# A nanobody against a surface-adhesin protein E-like domain

Our target was a surface-adhesin protein E-like domain-containing protein from unclassified Betaproteobacteria.

Target sequence: MRKAVLMMLLAVASSSAAADWLWVGVRESTTTYFDFSTISRADNMAKLWKLIDYETSPAQNFTKPYKSHKERAEFDCEKRKMRHVALIFYSNNMGEGEAVFTENIPGAWTFHPAGSIDNFLLKIACGKE

Starting nanobody, numbered sequentially along the chain: QVQLQESGGGLVQAGGSLRLSCAASGRTFRRGISGWFRQAPGTEREFVAAIFVEAGVKYYADSVKGRFTISIDKAKNTVYLQMNSLKPEDTAVYYCAAWIRESSDGDYLYWGQGTQVTVSS

Predicted structure:
């Protein structure tokens, strides 16, 4: 009992780095942010965290209500397409509160045409050389 | 309607410096993203640098990091690209871009006409 309590306190103290959520846009009742400080690149792929924040909680699509979700986005820098590889839904806005649902199954690839803001953001994430 | 006009390109010796300017007319750079892209003959247009106007946060392609600096003068409605320690591989047409995403107005993408930068060895 003593060791478990001490370890929980230490784990909480070290658990998170401050996110640098950059406003990207608004569509309907959602606001999208990117954290470009979380970019990782390997081969022709890049990943980062993005956040979708809801003005109003969506209709109950899960067993618990949520007000935001984070998405581990993966970009194919050569083929100009994106997918999520992880989703985490949170009870509060801006990725705060309890993680009420997590999915680690990659989604379908979505193509983003030249001239779209999403393709422009892909080029930033990919940091072309 | 936003119109973008680049200036400041030209011919420069390797190791030299140039400053590109992108003046916007019409709307101010209050929100959205502004940036620089470049295109050499026979290549695709590639990302160089971007600034998130509201937050002032800047991003650079790895190939220019430490040599190029993007900045904005909101009073003059102008975005700059300071290019130092220029190399022959920096030779390209440089394009300014402005990107605004708003819920009611949709996406706005504007490109300038481009300005040639030539770096001789």
């Amino acid at each position: 009992m003593r060791k478990a309590v001490l370890m929980m306190l230490l784990a909480v103290a070290s658990s998170s780095a401050a996110a640098d959520w950059l406003w990207v846009g608004v569509r309907e009742s959602t606001t999208t942010y990117f954290d470009f400080s979380t970019i990782s690149r390997a081969d022709n792929m890049a990943k980062l965290w993005k956040l979708i924040d809801y003005e109003t909680s969506p209709a109950q699509n899960f067993t618990k209500p949520y007000k935001s979700h984070k998405e581990r986005a993966e970009f194919d820098c050569e083929k100009r397409k994106m997918r999520h590889v992880a989703l985490i839904f949170y009870s509060n806005n801006m990725g705060e509160g309890e993680a009420v649902f997590t999915e680690n199954i990659p989604g379908a690839w979505t193509f983003h045409p030249a001239g779209s803001i999403d393709n422009f953001l892909l080029k930033i994430a990919c940091g072309k050389e | 309607q936003v119109q973008l006009q680049e200036s400041g390109g030209g011919l420069v010796q390797a190791g030299g410096s140039l400053r590109l300017s992108c003046a916007a007319s019409g709307r101010t750079f209050r929100r959205g993203i502004s940036g620089w892209f470049r295109q050499a003959p026979g290549t695709e247009r590639e990302f160089v640098a971007a600034i998130f106007v509201e937050a002032g946060v800047k991003y650079y392609a790895d190939s220019v990091k430490g040599r190029f600096t993007i900045s904005i003068d909101k009073a003059k409605n102008t975005v700059y690209l300071q290019m130092n320690s220029l190399k022959p591989e920096d030779t390209a047409v440089y394009y300014c871009a402005a990107w605004i995403r708003e819920s009611s107005d949709g996406d706005y993408l504007y490109w300038g006409q481009g300005t040639q930068v030539t770096v001789s060895s």

Every structure and binding effect described here was computed, and none was measured.

## Across the CDR loops

We began with two edits to the nanobody, I33L in CDR1 and Y59S in CDR2. The starting design had no reliable placement on the target, so we could not say what either old residue touched. The predicted verdict on the pair was reduced binding. The variant, with a reshaped aliphatic side chain and a ring removed, had no reliable placement either. The starting design remained the parent sequence, the best so far and the basis for the next step.

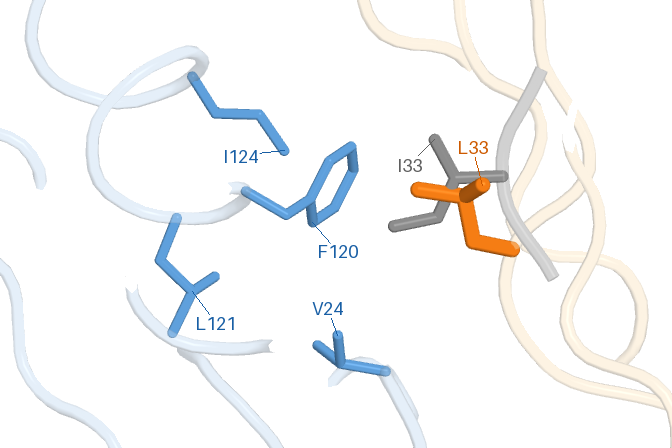
The I33L edit with target V24, F120, L121 and I124, showing the old side chain in gray, the new one in orange and target residues in blue. Throughout, dashed lines are the polar contacts of just the one model drawn; the discussion ignores those that don't recur across predictions.

Step 2 combined G32K in CDR1 with Y59W, again at positions with no known partners. Computed affinity for the target worsened. Both edits added bulk, but with the complex still uncertain, no contact could explain the loss.

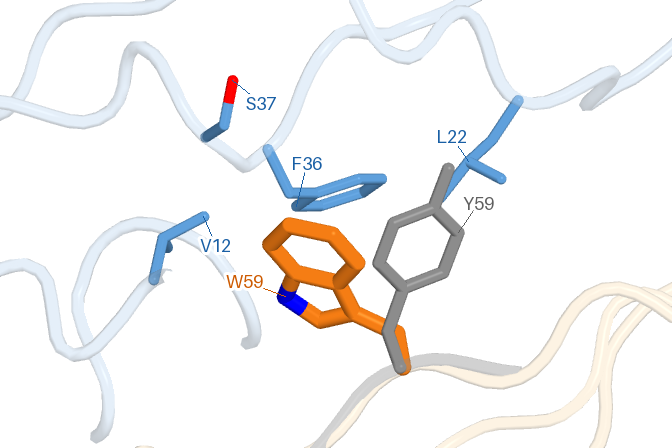
Y59W with target V12, L22, F36 and S37, the old binder laid onto the new pose.

Step 3 moved to CDR3 with D107S, replacing an aspartate whose contacts were unknown. The predicted affinity roughly equaled that of the parent sequence. Removing this negative charge did not settle the nanobody on the target, and the edit was not kept.

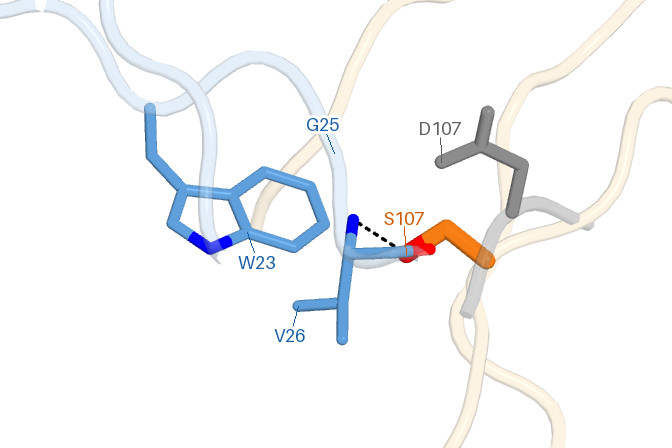
D107S with target W23, G25 and V26, the old binder laid onto the new pose.

Step 4 was Y59P alone, with the tyrosine's partners still undefined. Next to the parent sequence, this variant was expected to bind worse. Proline removed both the ring and a backbone hydrogen-bond donor, and either might have mattered, but the model was too uncertain to tell.

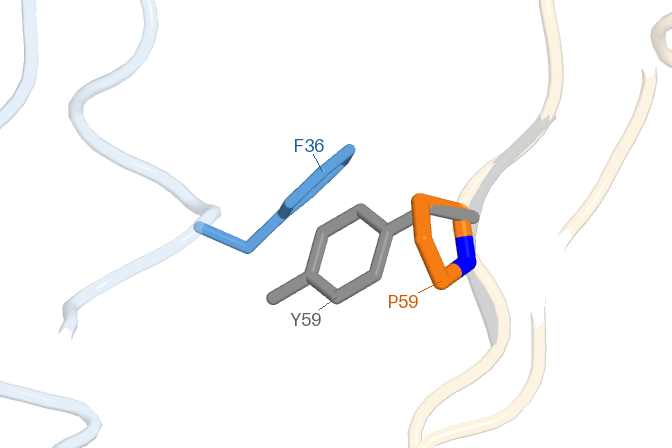
Y59P with target F36, the old binder laid onto the new pose.

Step 5 brought L109M, at a CDR3 leucine with no assignable contacts. This edit worsened binding in the prediction. Methionine is also hydrophobic, though longer and more flexible, and we had no trustworthy complex to show why the swap hurt.

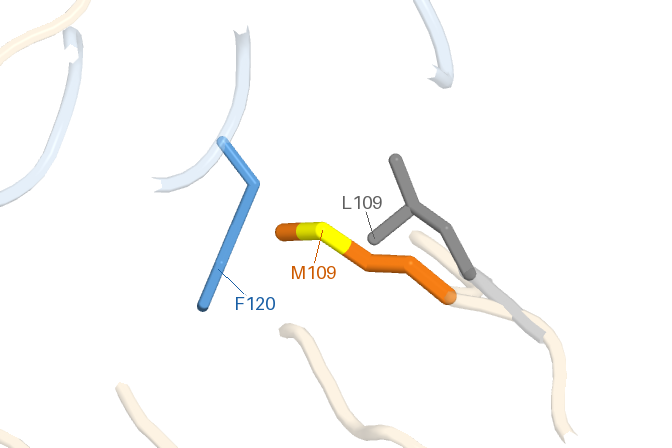
L109M with target F120, the old binder laid onto the new pose.

Step 6 paired F52M with V57Y, at CDR2 positions whose partners were likewise unknown. The computed call was that binding went down. One position lost an aromatic ring and the other gained one, while the binding geometry stayed unresolved.

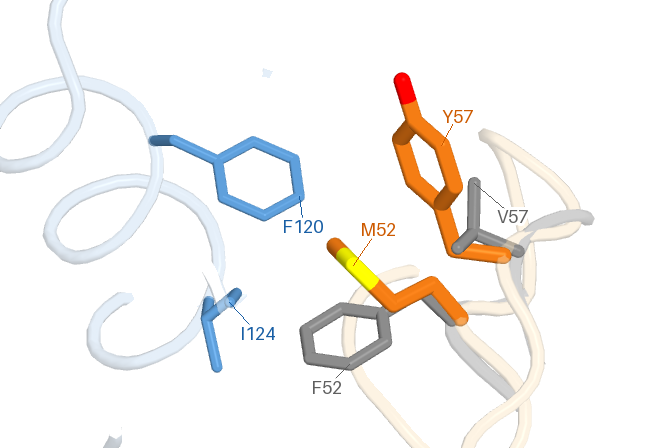
F52M and V57Y with target F120 and I124, the old binder laid onto the new pose.

Step 7 stayed in CDR2 with A50L and Y59F, still without old contacts to go on. The verdict was reduced predicted binding. A small side chain had grown and a hydroxyl had gone, but nothing in the uncertain model separated their effects.

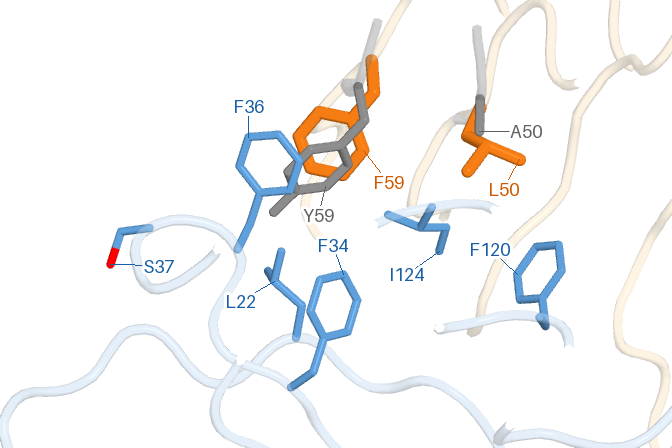
A50L and Y59F with target L22, F34, F36, S37, F120 and I124.

Step 8 revisited two of those unplaced residues with F52L and Y59W. Modelled affinity worsened, and no dependable contacts emerged. Every variant that altered the nanobody's Y59 had now lost ground. That suggested tyrosine suited the position, although only the proline had been tested alone.

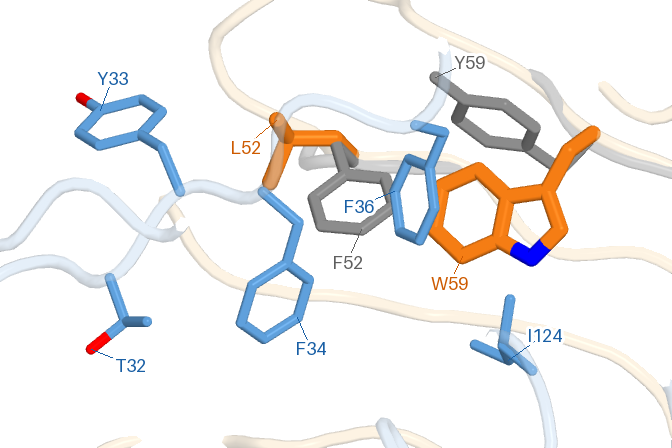
F52L and Y59W with target T32, Y33, F34, F36 and I124, the old binder laid onto the new pose.

Step 9 made W99L and R101K in CDR3, where neither old residue had established partners. The affinity predicted for the pair trailed that of the parent sequence. The edits shrank a hydrophobic side chain and exchanged one positive group for another, but yielded no clear interface to interpret. Our parent sequence was still the starting design.

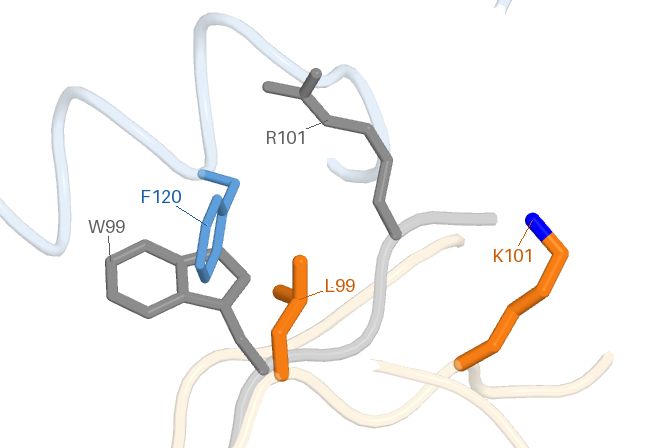
W99L and R101K with target F120, the old binder laid onto the new pose.

## The CDR2 turn

Step 10 was A55K, at a CDR2 alanine with no identifiable contacts. Next to the parent sequence, the variant was predicted to bind better, and it became the new parent sequence.

Now we had an interface to read. The nanobody's K55 hydrogen-bonded to the backbone of target W21 and rested against target L22, where a loop ran into a strand. Lysine offers a hydrocarbon stem and a polar tip, and it probably helped by reaching partners of both kinds that alanine could not.

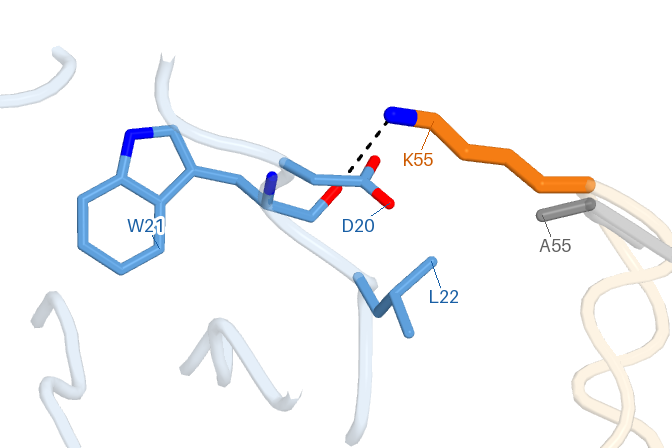
A55K with target D20, W21 and L22.

## The two sides of CDR3

Step 11 combined W99L with D107S. In the parent sequence, W99 lay against I117 and F120 on the target's helix, while D107 had no consistent partner. Together these edits greatly improved predicted binding, and both were carried forward.

The new L99 kept those helix contacts and also touched target W23. The new S107 paired backbone to backbone with the target's strand residue V26, with further hydrogen bonding to that backbone. The whole nanobody shifted: its framework residues F37 and F47 met target K123, its E44 formed a salt bridge with that lysine, and its Y59 left target I124.

We had seen both edits before, in steps that brought no gain. Perhaps the smaller side chains let CDR3 settle along the strand only in combination, or only once K55 was present. This step could not divide the credit.

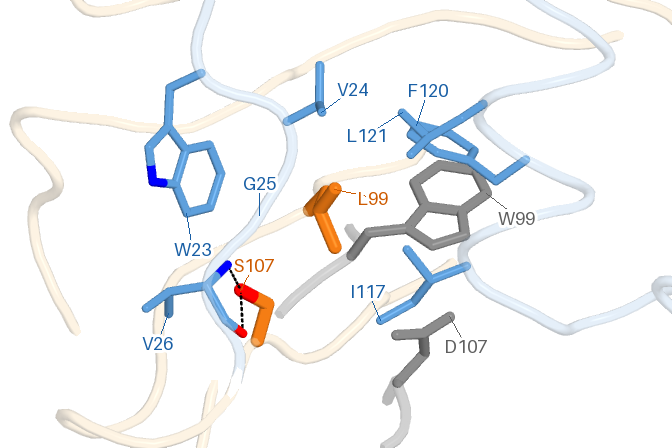
W99L and D107S with target W23, V24, G25, V26, I117, F120 and L121.

## The flanks of CDR1 and CDR2

Step 12 made I33R and Y59H. The nanobody's I33 had touched target V24 and F120, and its Y59 had touched target L22, F36 and K128. The computed call was that binding went sharply down, and the edits were dropped.

The nanobody could no longer be placed with confidence. A charged arginine on a hydrophobic patch was a plausible cause, since burying an unpaired charge is costly. The smaller, more polar histidine may also have contributed.

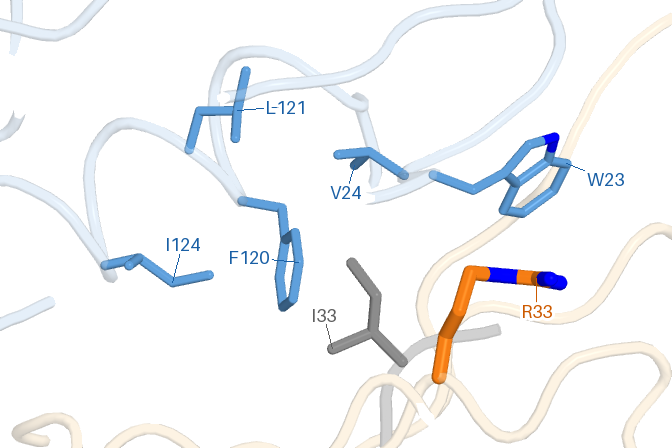
I33R with target W23, V24, F120, L121 and I124.

## CDR3 and its neighbours

Step 13 combined L99Y with G106D. The nanobody's L99 had contacted target W23, I117 and F120, whereas its G106 only grazed target V26. The predicted verdict was improved binding, and both edits entered the parent sequence.

Y99 now lay against target V24, G25 and I117, and D106 hydrogen-bonded to the backbone of target E28. Elsewhere, the nanobody's F47 and A50 gained contact with target F120, and A50 also reached target I124. Its F37, E44 and R45 lost their links to target K123. The flat ring may have suited the open surface over the target's glycine, and the aspartate may have extended the polar contacts into the adjoining loop. Neither edit was tested alone.

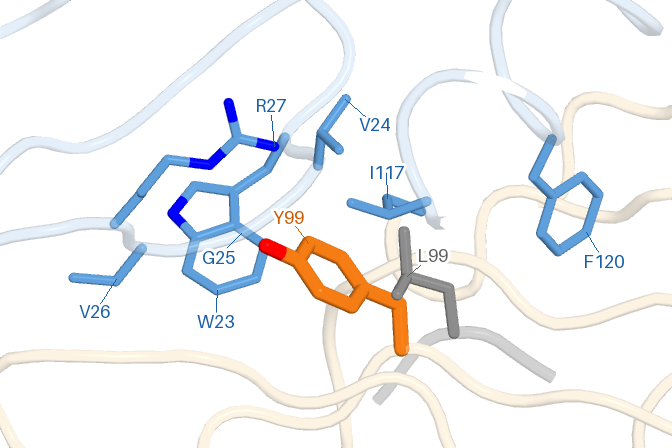
L99Y with target W23, V24, G25, V26, R27, I117 and F120.

Step 14 was F52S in CDR2, removing a ring that had sat against target L22, F36 and I124. Computed affinity was roughly maintained, and the parent sequence kept its phenylalanine.

The serine touched only target L22, and the nanobody repositioned. Its I33 picked up target F34 and F36, and its F37 regained target K123. Meanwhile, its F47 and A50 came off target F120, and F47 also left target K123. The new contacts may have offset the lost ones, so a well-packed residue was not necessarily an indispensable one.

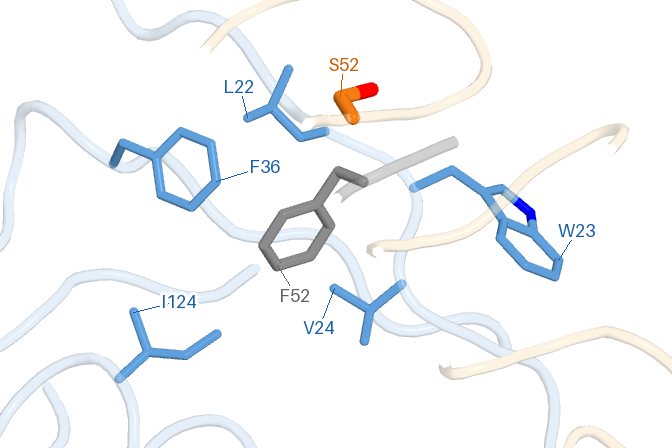
F52S with target L22, W23, V24, F36 and I124.

Step 15 paired G35Y in CDR1 with D106E in CDR3. The glycine had just brushed target F120, and the aspartate had hydrogen-bonded to the backbone of target E28. The predicted affinity fell far short of the parent sequence's, and neither edit was kept.

No reliable complex remained. There may have been no room for a tyrosine so close to the target's helix, though the longer glutamate could also have upset the hydrogen-bond geometry.

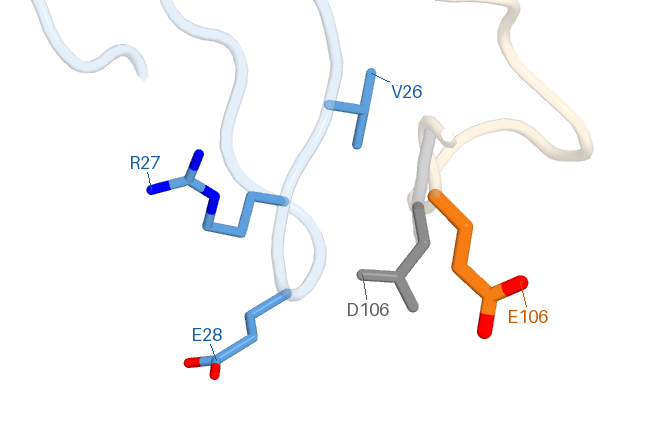
D106E with target V26, R27 and E28, the variant laid onto the earlier design's pose.

Step 16 was S107D, restoring the original aspartate where serine had hydrogen-bonded to the backbone of target V26. Next to the parent sequence, the variant was predicted to bind far worse, so the serine stayed.

D107 still hydrogen-bonded to target V26, but the backbone-to-backbone pairing was gone. The nanobody's A50 also lost target I124, its Y99 lost target G25, and its R101 lost target W23. The larger, charged side chain probably kept CDR3 from lying closely along the strand. This isolated the value of serine in this background. In step 3 the same choice had made little difference, perhaps because there was no settled interface to support.

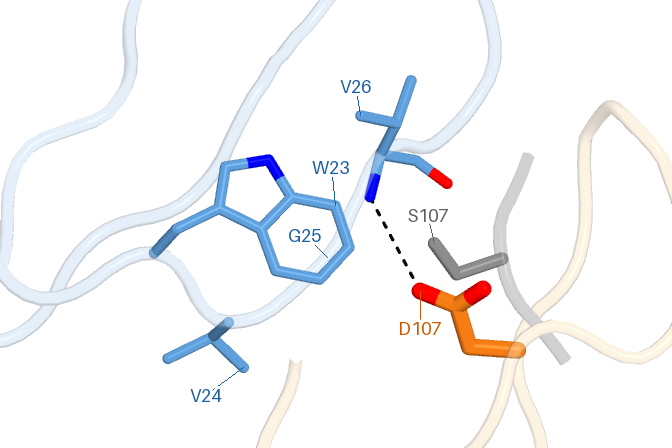
S107D with target W23, V24, G25 and V26.

## The whole interface

The best design was the one from step 13, carrying A55K, W99Y, G106D and D107S relative to the start. It was predicted to bind far better than the starting nanobody, through a confidently modelled interface.

Final sequence: QVQLQESGGGLVQAGGSLRLSCAASGRTFRRGISGWFRQAPGTEREFVAAIFVEKGVKYYADSVKGRFTISIDKAKNTVYLQMNSLKPEDTAVYYCAAYIRESSDDSYLYWGQGTQVTVSS

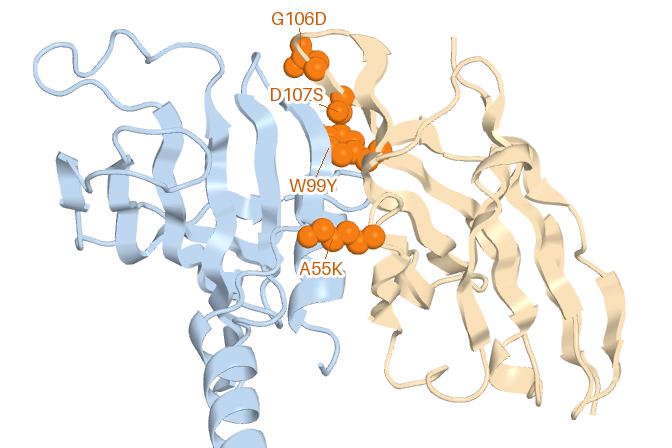
The whole final complex, with the target in pale blue, the binder in pale orange and side chains that differ from the start as orange spheres.

So what did this target want from a binder? Along the target's V26 strand and the following loop, the predictions favored close backbone pairing with CDR3. That meant a small, neutral serine at binder position 107, with D105 and D106 hydrogen-bonding to the target's E28–S29 stretch. Nearby, they favored tyrosine at binder position 99, spanning strand and helix, at least alongside D106.

Over the target's helix, they favored hydrophobic cover. The binder's I33, F37, F47, A50 and L109 gathered around target F120, while its F52 and Y59 met target F36 and I124. Position 52 tolerated serine, but no variant altering Y59 kept pace. At binder position 55, they favored a long, positive lysine, which in the final model touched target W21 and L22 and formed a salt bridge with target D20.

The predictions argued against aspartate at binder position 107 once the strand pairing had formed, and against proline at 59 or methionine at 109 in the starting design. More tentatively, because those edits came in pairs, they argued against a charge at 33, a bulky ring at 35 and a longer acid at 106.